Interviewer: Which surface of the target does this binder cover?

Designer: It covers one face of a helix, a neighbouring strand and the surrounding loops of methylated-DNA--protein-cysteine methyltransferase from Candidatus Desulfovibrio trichonymphae. All the structures and binding effects here are computed, and none is measured.

Interviewer: The target sequence is MNRAEAEQGSSAGCPGEAGLFHAVVCTAVGRIHIEADTDAIHRLYFCGDKPRTSPSCAVLNEACAQTLAYINGKLRAFDLPVKTRGTPFQQAVWRELCAISYGQTRTYGEVAEHLGNRNRARAVGGAANANPVALIIPCHRMIGAKGALTGFAGGFAVKQALLDLEQRFNGGSATT

The starting design, a 77-residue minibinder, is MDEEIAELLRELSENPPGISPFPEDADAPFIIDLDGWSEEDKRRARKLAELIARRYGARAFEYYSKRLGSVPIFVRR

The two are predicted to dock like this:
């Protein structure tokens, strides 16, 4: 449904030399770089880089639209095909992060405990920093004890802005 | 920034959650989410998109997002 609907209204352009389409979406919390092929999103991250010209595709257009809607408080849950590569441990951490609901947080220790070993909280943080698709895998929702904002690849200011955004719009009308 | 573009941005600024910040770099897409806008504001948004596209050598198009239930406007190269 979501994949087919995203492709109905547009034709895909040719990808660049790497076989991926990309865009940099400007948002209130910064520039967001998104990479996709015609089937799935490969990367989403906060960046300072200037955008480069790239053709687009339906998956990339949908990701750009959902990302802007999320930043604007109009979307709480992404519905995008993703293709991530990582170790079995990284994949397990990313699945746990996806279980943290909009407007909620868990500590590194809580995530490590749910994975069977609370002593691995630092390793959990490392896996979260390796998250290839921020927002979609909501690594910003994992925080340190007493709310410390450690371990976010996009930087502490962005992490705080995302948490504030989710608190502001928690309980309001938004697409789930 | 072109004065006509700046004026339309100001006129539409009361709906900032639906408009991305205007990229000074024309290689970044400019996106207008029209969800919940009046038909008059949608017409002004389309005019804005056309002006930006002409000014920066880009293309404006509407994209239907089933997930969002809306038809955002994209302006990109």
């Amino acid at each position: 449904m979501n994949r087919a609907e995203a492709e109905q209204g547009s034709s895909a352009g040719c990808p660049g030399e790497a076989g991926l389409f990309h865009a940099v979406v400007c948002t209130a919390v910064g520039r967001i770089h998104i990479e996709a092929d015609t089937d799935a999103i490969h990367r989403l991250y906060f960046c300072g880089d200037k955008p480069r010209t790239s053709p687009s595709c339906a998956v990339l257009n949908e990701a750009c639209a959902q990302t802007l809607a999320y930043i604007n408080g109009k979307l709480r849950a992404f519905d995008l095909p993703v293709k991530t590569r990582g170790t079995p441990f990284q994949q397990a951490v990313w699945r746990e992060l996806c279980a943290i609901s909009y407007g909620q947080t868990r500590t590194y220790g809580e995530v490590a405990e749910h994975l069977g070993n609370r002593n691995r909280a630092r390793a959990v943080g490392g896996a979260a920093n390796a998250n290839p698709v921020a927002l979609i895998i909501p690594c910003h929702r994992m925080i340190g004890a007493k709310g410390a904002l450690t371990g976010f690849a996009g930087g502490f200011a962005v992490k705080q802005a995302l948490l504030d955004l989710e608190q502001r719009f928690n309980g309001g009308s938004a697409t789930t | 920034m072109d004065e006509e573009i700046a004026e339309l941005l100001r006129e539409l600024s009361e709906n900032p959650p639906g408009i991305s910040p205007f990229p000074e770099d024309a290689d970044a897409p400019f996106i207008i989410d029209l969800d919940g806008w009046s038909e008059e504001d949608k017409r002004r948004a389309r005019k804005l998109a056309e002006l930006i596209a002409r000014r920066y050598g880009a293309r404006a198009f509407e994209y239907y997002s089933k997930r969002l239930g809306s038809v955002p406007i994209f302006v990109r190269r």

Each step is compared with the current lead, the best design so far. What does D27M+R67H+F74Y do?

Designer: It is predicted to destabilize the complex greatly. In the lead, binder D27 hydrogen-bonds to target T53, binder R67 to the backbone of target A77, and binder F74 rests on the target helix. The variant cannot be placed reliably, and no single replacement can be blamed.

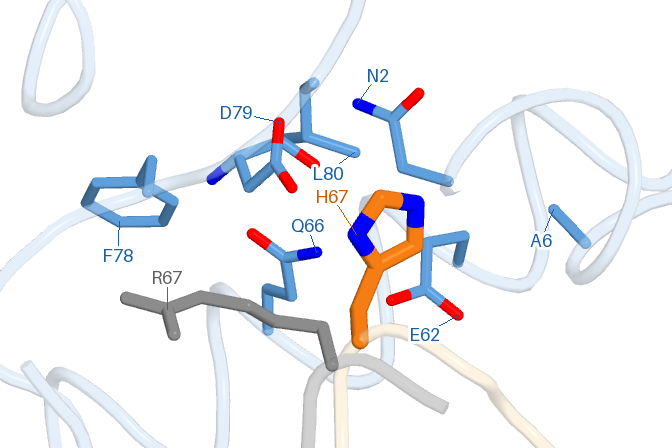
R67H is overlaid on the earlier pose near target Q66, F78 and D79, with the old side chain gray, the new one orange and target residues blue. Dashes in these pictures mark polar contacts in a single prediction; a bond that most other predictions lack is treated as absent in the text.

Interviewer: What about P29R, in a binder loop?

Designer: That is a poorer predicted binder. Arginine touches target A23 as proline does, but the binder shifts. Its D25 gains a salt bridge to target R31, while its S20, P21 and D27 stop packing against target L68, C26 and T53, respectively. The loop may have to rearrange to fit the long side chain.

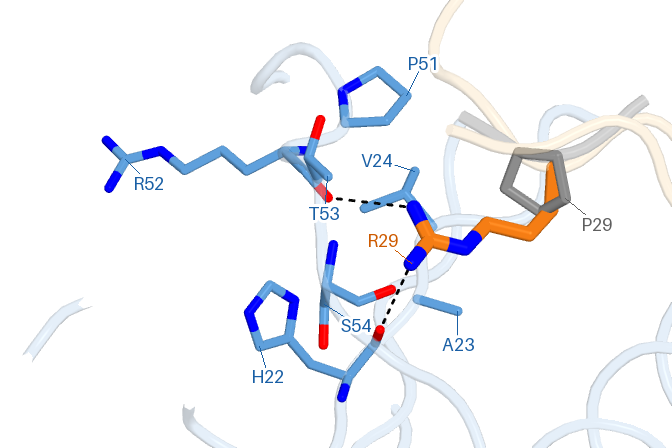
P29R is shown with target H22, A23 and V24.

Interviewer: And F74L, in the binder's third strand?

Designer: The variant is expected to be a weaker binder. Phenylalanine spans target N61, C64 and A65, whereas leucine reaches only N61. Both are hydrophobic, so the breadth of the ring probably matters on this part of the helix.

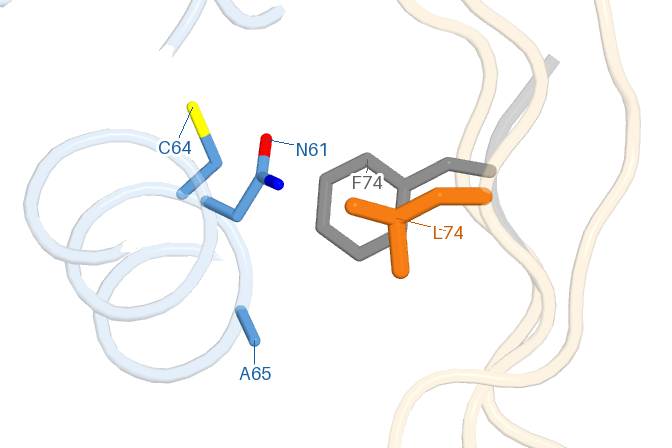
F74L is shown against target N61, C64 and A65.

Interviewer: How does the loop replacement D35E fare?

Designer: Predicted binding is essentially unchanged, and the starting design remains the current lead. Either acid only grazes target K74, so the extra methylene seems to find nothing useful.

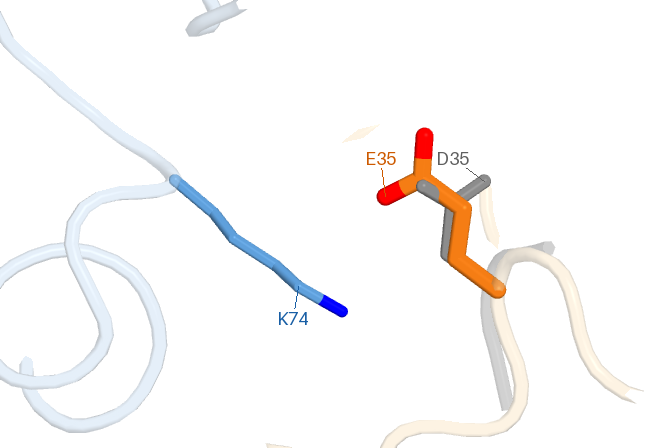
D35E is shown beside target K74.

Interviewer: What happens with L68F in the binder?

Designer: It is a far poorer predicted binder. The loop leucine nestles among target A65, Q66, A69 and L75, and with phenylalanine no dependable bound arrangement emerges. A larger, rigid ring may not fit a site that suits a branched aliphatic chain.

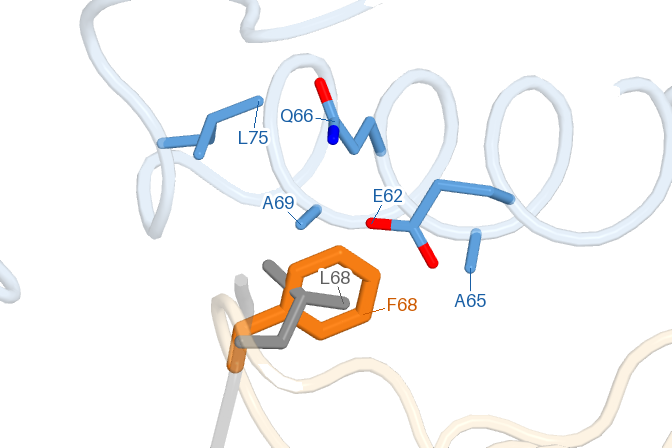
L68F is shown among target A65, Q66, A69 and L75.

Interviewer: What does P29K do?

Designer: It is predicted to destabilize the complex. Lysine keeps the contact with target A23 and adds S56, but the binder moves, separating its S20, P21 and D25 from target L68, T27 and P51, respectively. As with arginine, a long cationic chain appears to unsettle the rest of the loop.

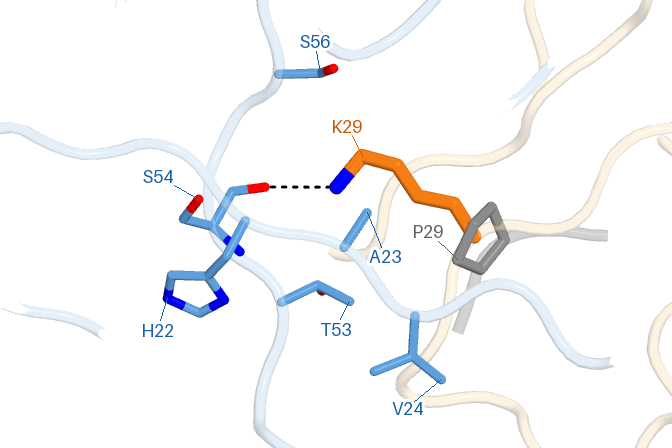
P29K is shown with target A23, V24 and S56.

Interviewer: And F74T?

Designer: This is expected to be a much weaker binder. The ring that covers target N61, C64 and A65 is gone, and the binder's placement becomes uncertain. Small, polar threonine presumably covers even less of that patch than leucine.

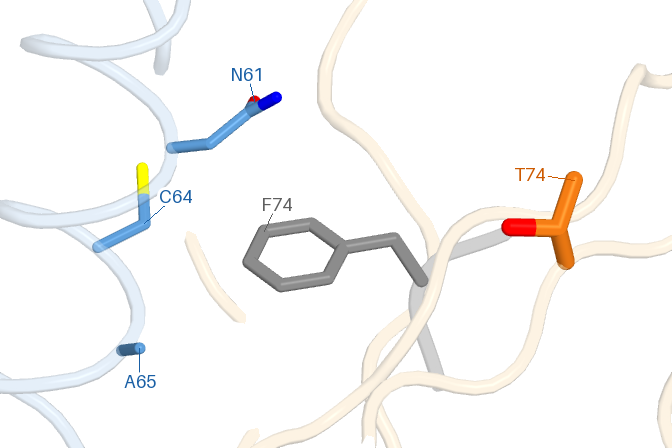
F74T is overlaid on the earlier pose beside target N61, C64 and A65.

Interviewer: What comes of Y63W, in the binder's second strand?

Designer: It is predicted to stabilize the complex, and the variant becomes the current lead. Tyrosine lies against target N61 and E62 and hydrogen-bonds to E62. Tryptophan does all that and also reaches target A58. The indole likely helps by offering more surface while retaining a hydrogen-bond donor.

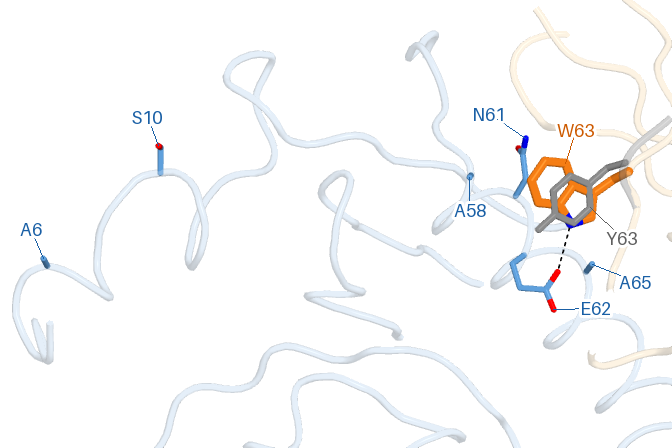
Y63W is shown with target A58, N61 and E62.

Interviewer: What about W63I at the same position?

Designer: That gives a far poorer predicted binder, with no trustworthy placement. Isoleucine's side chain cannot donate a hydrogen bond to target E62 and has no flat ring to lay across A58 and N61. Hydrophobicity alone seems insufficient here.

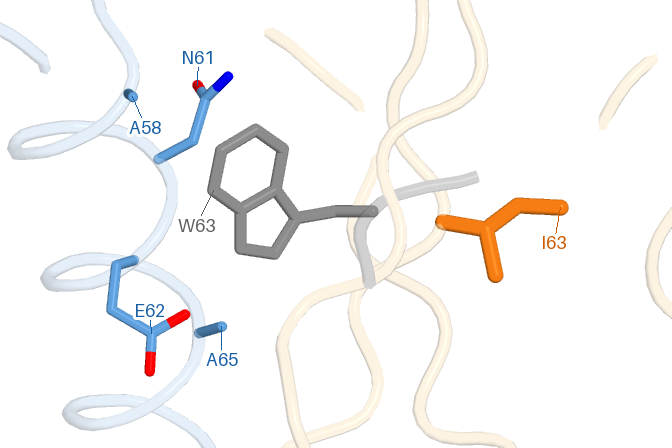
W63I is overlaid on the earlier pose near target A58, N61 and E62.

Interviewer: How does D25E turn out, in the loop before the binder's first strand?

Designer: A weaker binder is expected. Aspartate sits against target P51, while the longer glutamate gives that up for a salt bridge with target R31. Ion pairs must compete with water, and this one apparently does not repay the lost packing.

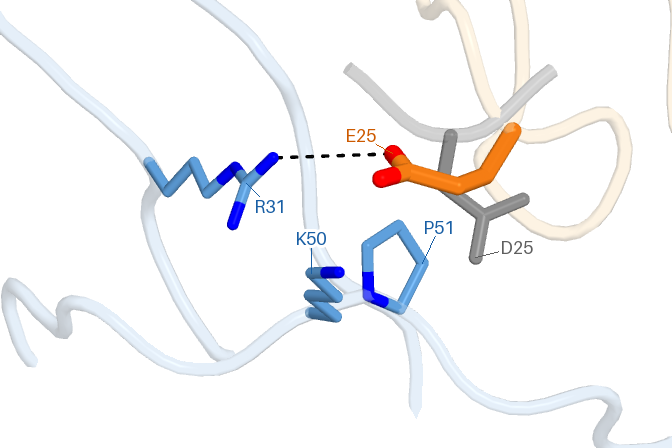
D25E is shown with target R31, K50 and P51.

Interviewer: The next step is S20N+P21V+R76V. What is the result?

Designer: The combination is predicted to destabilize the complex severely. In the lead, binder S20 touches target L68, binder P21 touches target T27 and A28, and binder R76 hydrogen-bonds to target S56 and the backbone of S54. Afterwards the asparagine merely brushes target C26, and neither valine holds a contact. The binder also shifts, and its P17 loses a backbone hydrogen bond to target K74. The cost cannot be divided among the replacements.

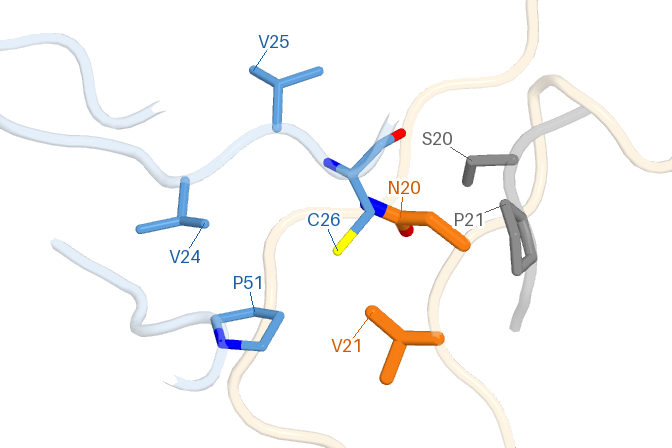
S20N+P21V is shown near target V24, V25 and C26, with the old binder overlaid on the new pose.

Interviewer: And A28E+W63Y+R76S?

Designer: It is expected to be a much weaker binder. Binder position 28 trades target P51 for C26, K50 and a salt bridge with R31, and binder E24 and D25 gain salt bridges too. However, tyrosine loses target A58, serine loses the arginine's hydrogen bonds, and binder S20 and D27 lose packing. The new ion pairs seem unable to offset these combined losses.

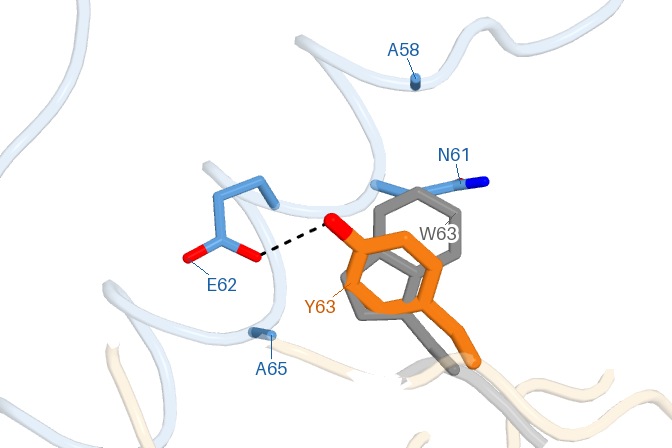
W63Y is shown with target A58, N61 and E62.

Interviewer: What does S65G do in the binder's second strand?

Designer: It makes a far poorer predicted binder. Serine hydrogen-bonds to target E62, and the glycine variant has no well-defined bound position. Glycine removes the hydroxyl and also tends to loosen strands, so either effect could be responsible.

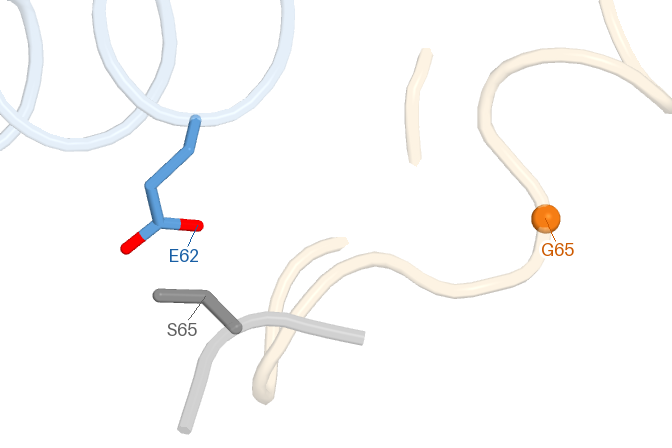
S65G is overlaid on the earlier pose beside target E62.

Interviewer: What about P29T?

Designer: This is a better predicted binder and becomes the current lead, with W63 retained. Proline's contact with target A23 gives way to a backbone-to-backbone hydrogen bond with target V24. Binder I31 and R76 gain packing against target V25 and S56, respectively, though binder P17 loses its bond to target K74. Threonine has the backbone NH that proline lacks. So do arginine and lysine, which do not form this bond, so threonine's compact, strand-favoring shape probably matters too.

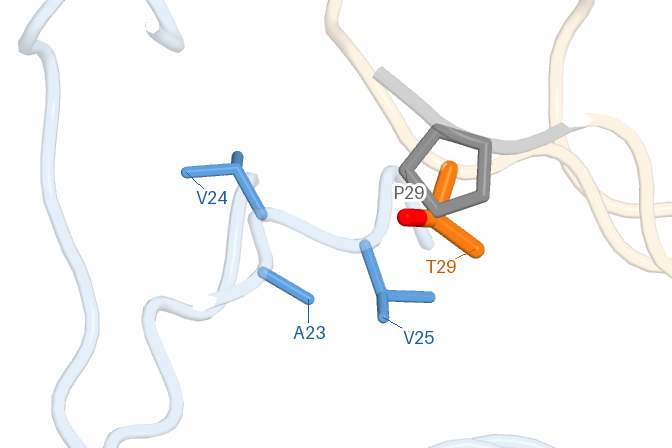
P29T is shown alongside target A23, V24 and V25.

Interviewer: How does P21E+K47R+P72I fare?

Designer: It is predicted to stabilize the complex, and all three replacements enter the current lead. Binder E21 keeps proline's contacts with target T27 and A28, and adds both packing and a backbone-to-backbone hydrogen bond with C26. In the third strand, binder I72 settles against target A65, which proline only skims. Position 47, in the binder's second helix, has no lasting target contact either way.

Binder P17 also regains its bond to target K74. Against that, binder D27 loses its hydrogen bond to target T53, and binder W63 and F74 lose packing with target E62 and A65, respectively. The new contacts at positions 21 and 72 are plausible causes of the gain, but neither is isolated.

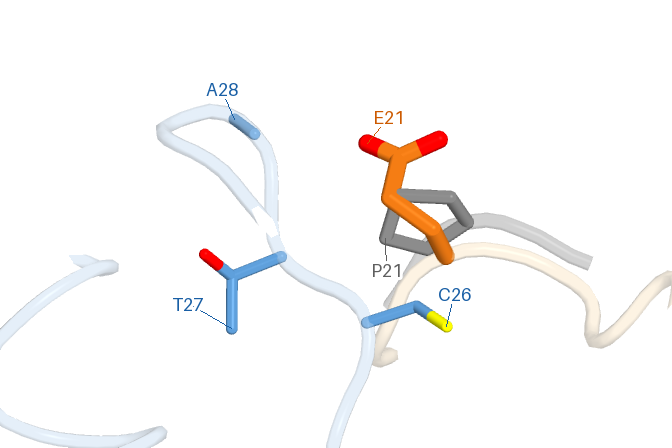
P21E is shown with target C26, T27 and A28.

Interviewer: What follows from L8R+E21P+W63Y?

Designer: A much weaker binder is expected. Position 8, in the binder's first helix, holds no target contact before or after. Proline at 21 loses the backbone bond and the packing along target C26 to A28. Tyrosine keeps the bond to target E62 and adds packing with E62 and A65, but loses A58. The binder shifts, making new loop contacts while its P17 and S20 let go. The two reversions may explain this, though arginine could also disturb the binder's own fold.

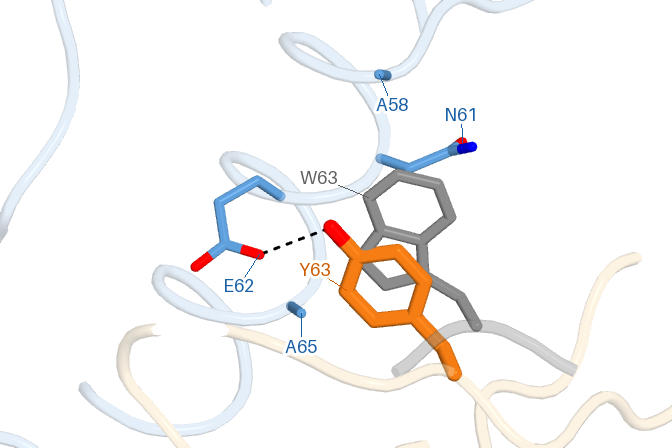
W63Y is shown against target A58, N61, E62 and A65.

Interviewer: And T29E?

Designer: It is a poorer predicted binder, so threonine stays. Glutamate keeps the backbone bond to target V24 and adds contact with A23. Elsewhere, binder D25 and D27 leave target P51, with D25 pairing with target R31, and binder R76 swaps its hydrogen bond from target S54 to N61. Again, a long charged chain here seems to disturb neighbouring contacts.

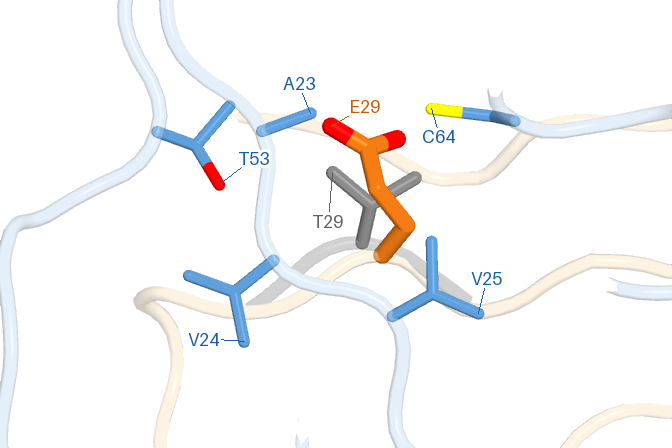
T29E is shown with target A23, V24 and V25.

Interviewer: Which design is best overall?

Designer: The one carrying P21E+P29T+K47R+Y63W+P72I. It is expected to be a much stronger binder than the start, and its interface is predicted with confidence.

Its sequence is MDEEIAELLRELSENPPGISEFPEDADATFIIDLDGWSEEDKRRARRLAELIARRYGARAFEWYSKRLGSVIIFVRR

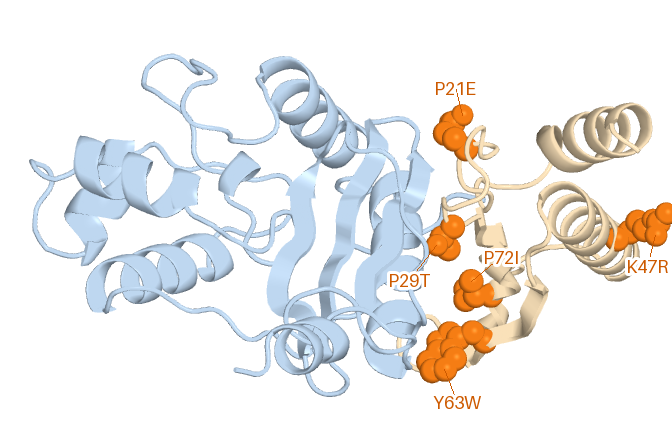
The whole final complex is shown with the target pale blue, the binder pale orange and the side chains that differ from the start as orange spheres.

Interviewer: So what does this target want from a binder?

Designer: Along the target helix, the predictions favor closely matched shapes. Binder position 63 does best with tryptophan, which reaches target A58 and donates a hydrogen bond to E62, and binder serine 65 bonds to the same acid. Position 74 prefers phenylalanine to smaller side chains, whereas position 68 prefers leucine to phenylalanine.

Along the target strand, they favor backbone hydrogen bonds to V24 and C26, made by a compact threonine at binder position 29 and by binder E21. The support for E21, like that for binder I72, comes only from combined replacements. The same caution applies to keeping binder R67 and R76, which bond to the backbone of target loops.

The predictions argue against long charged side chains at binder position 29, isoleucine at 63 and glycine at 65. They also disfavor giving up loop packing for a salt bridge to target R31, since every variant that gains one is a poorer predicted binder.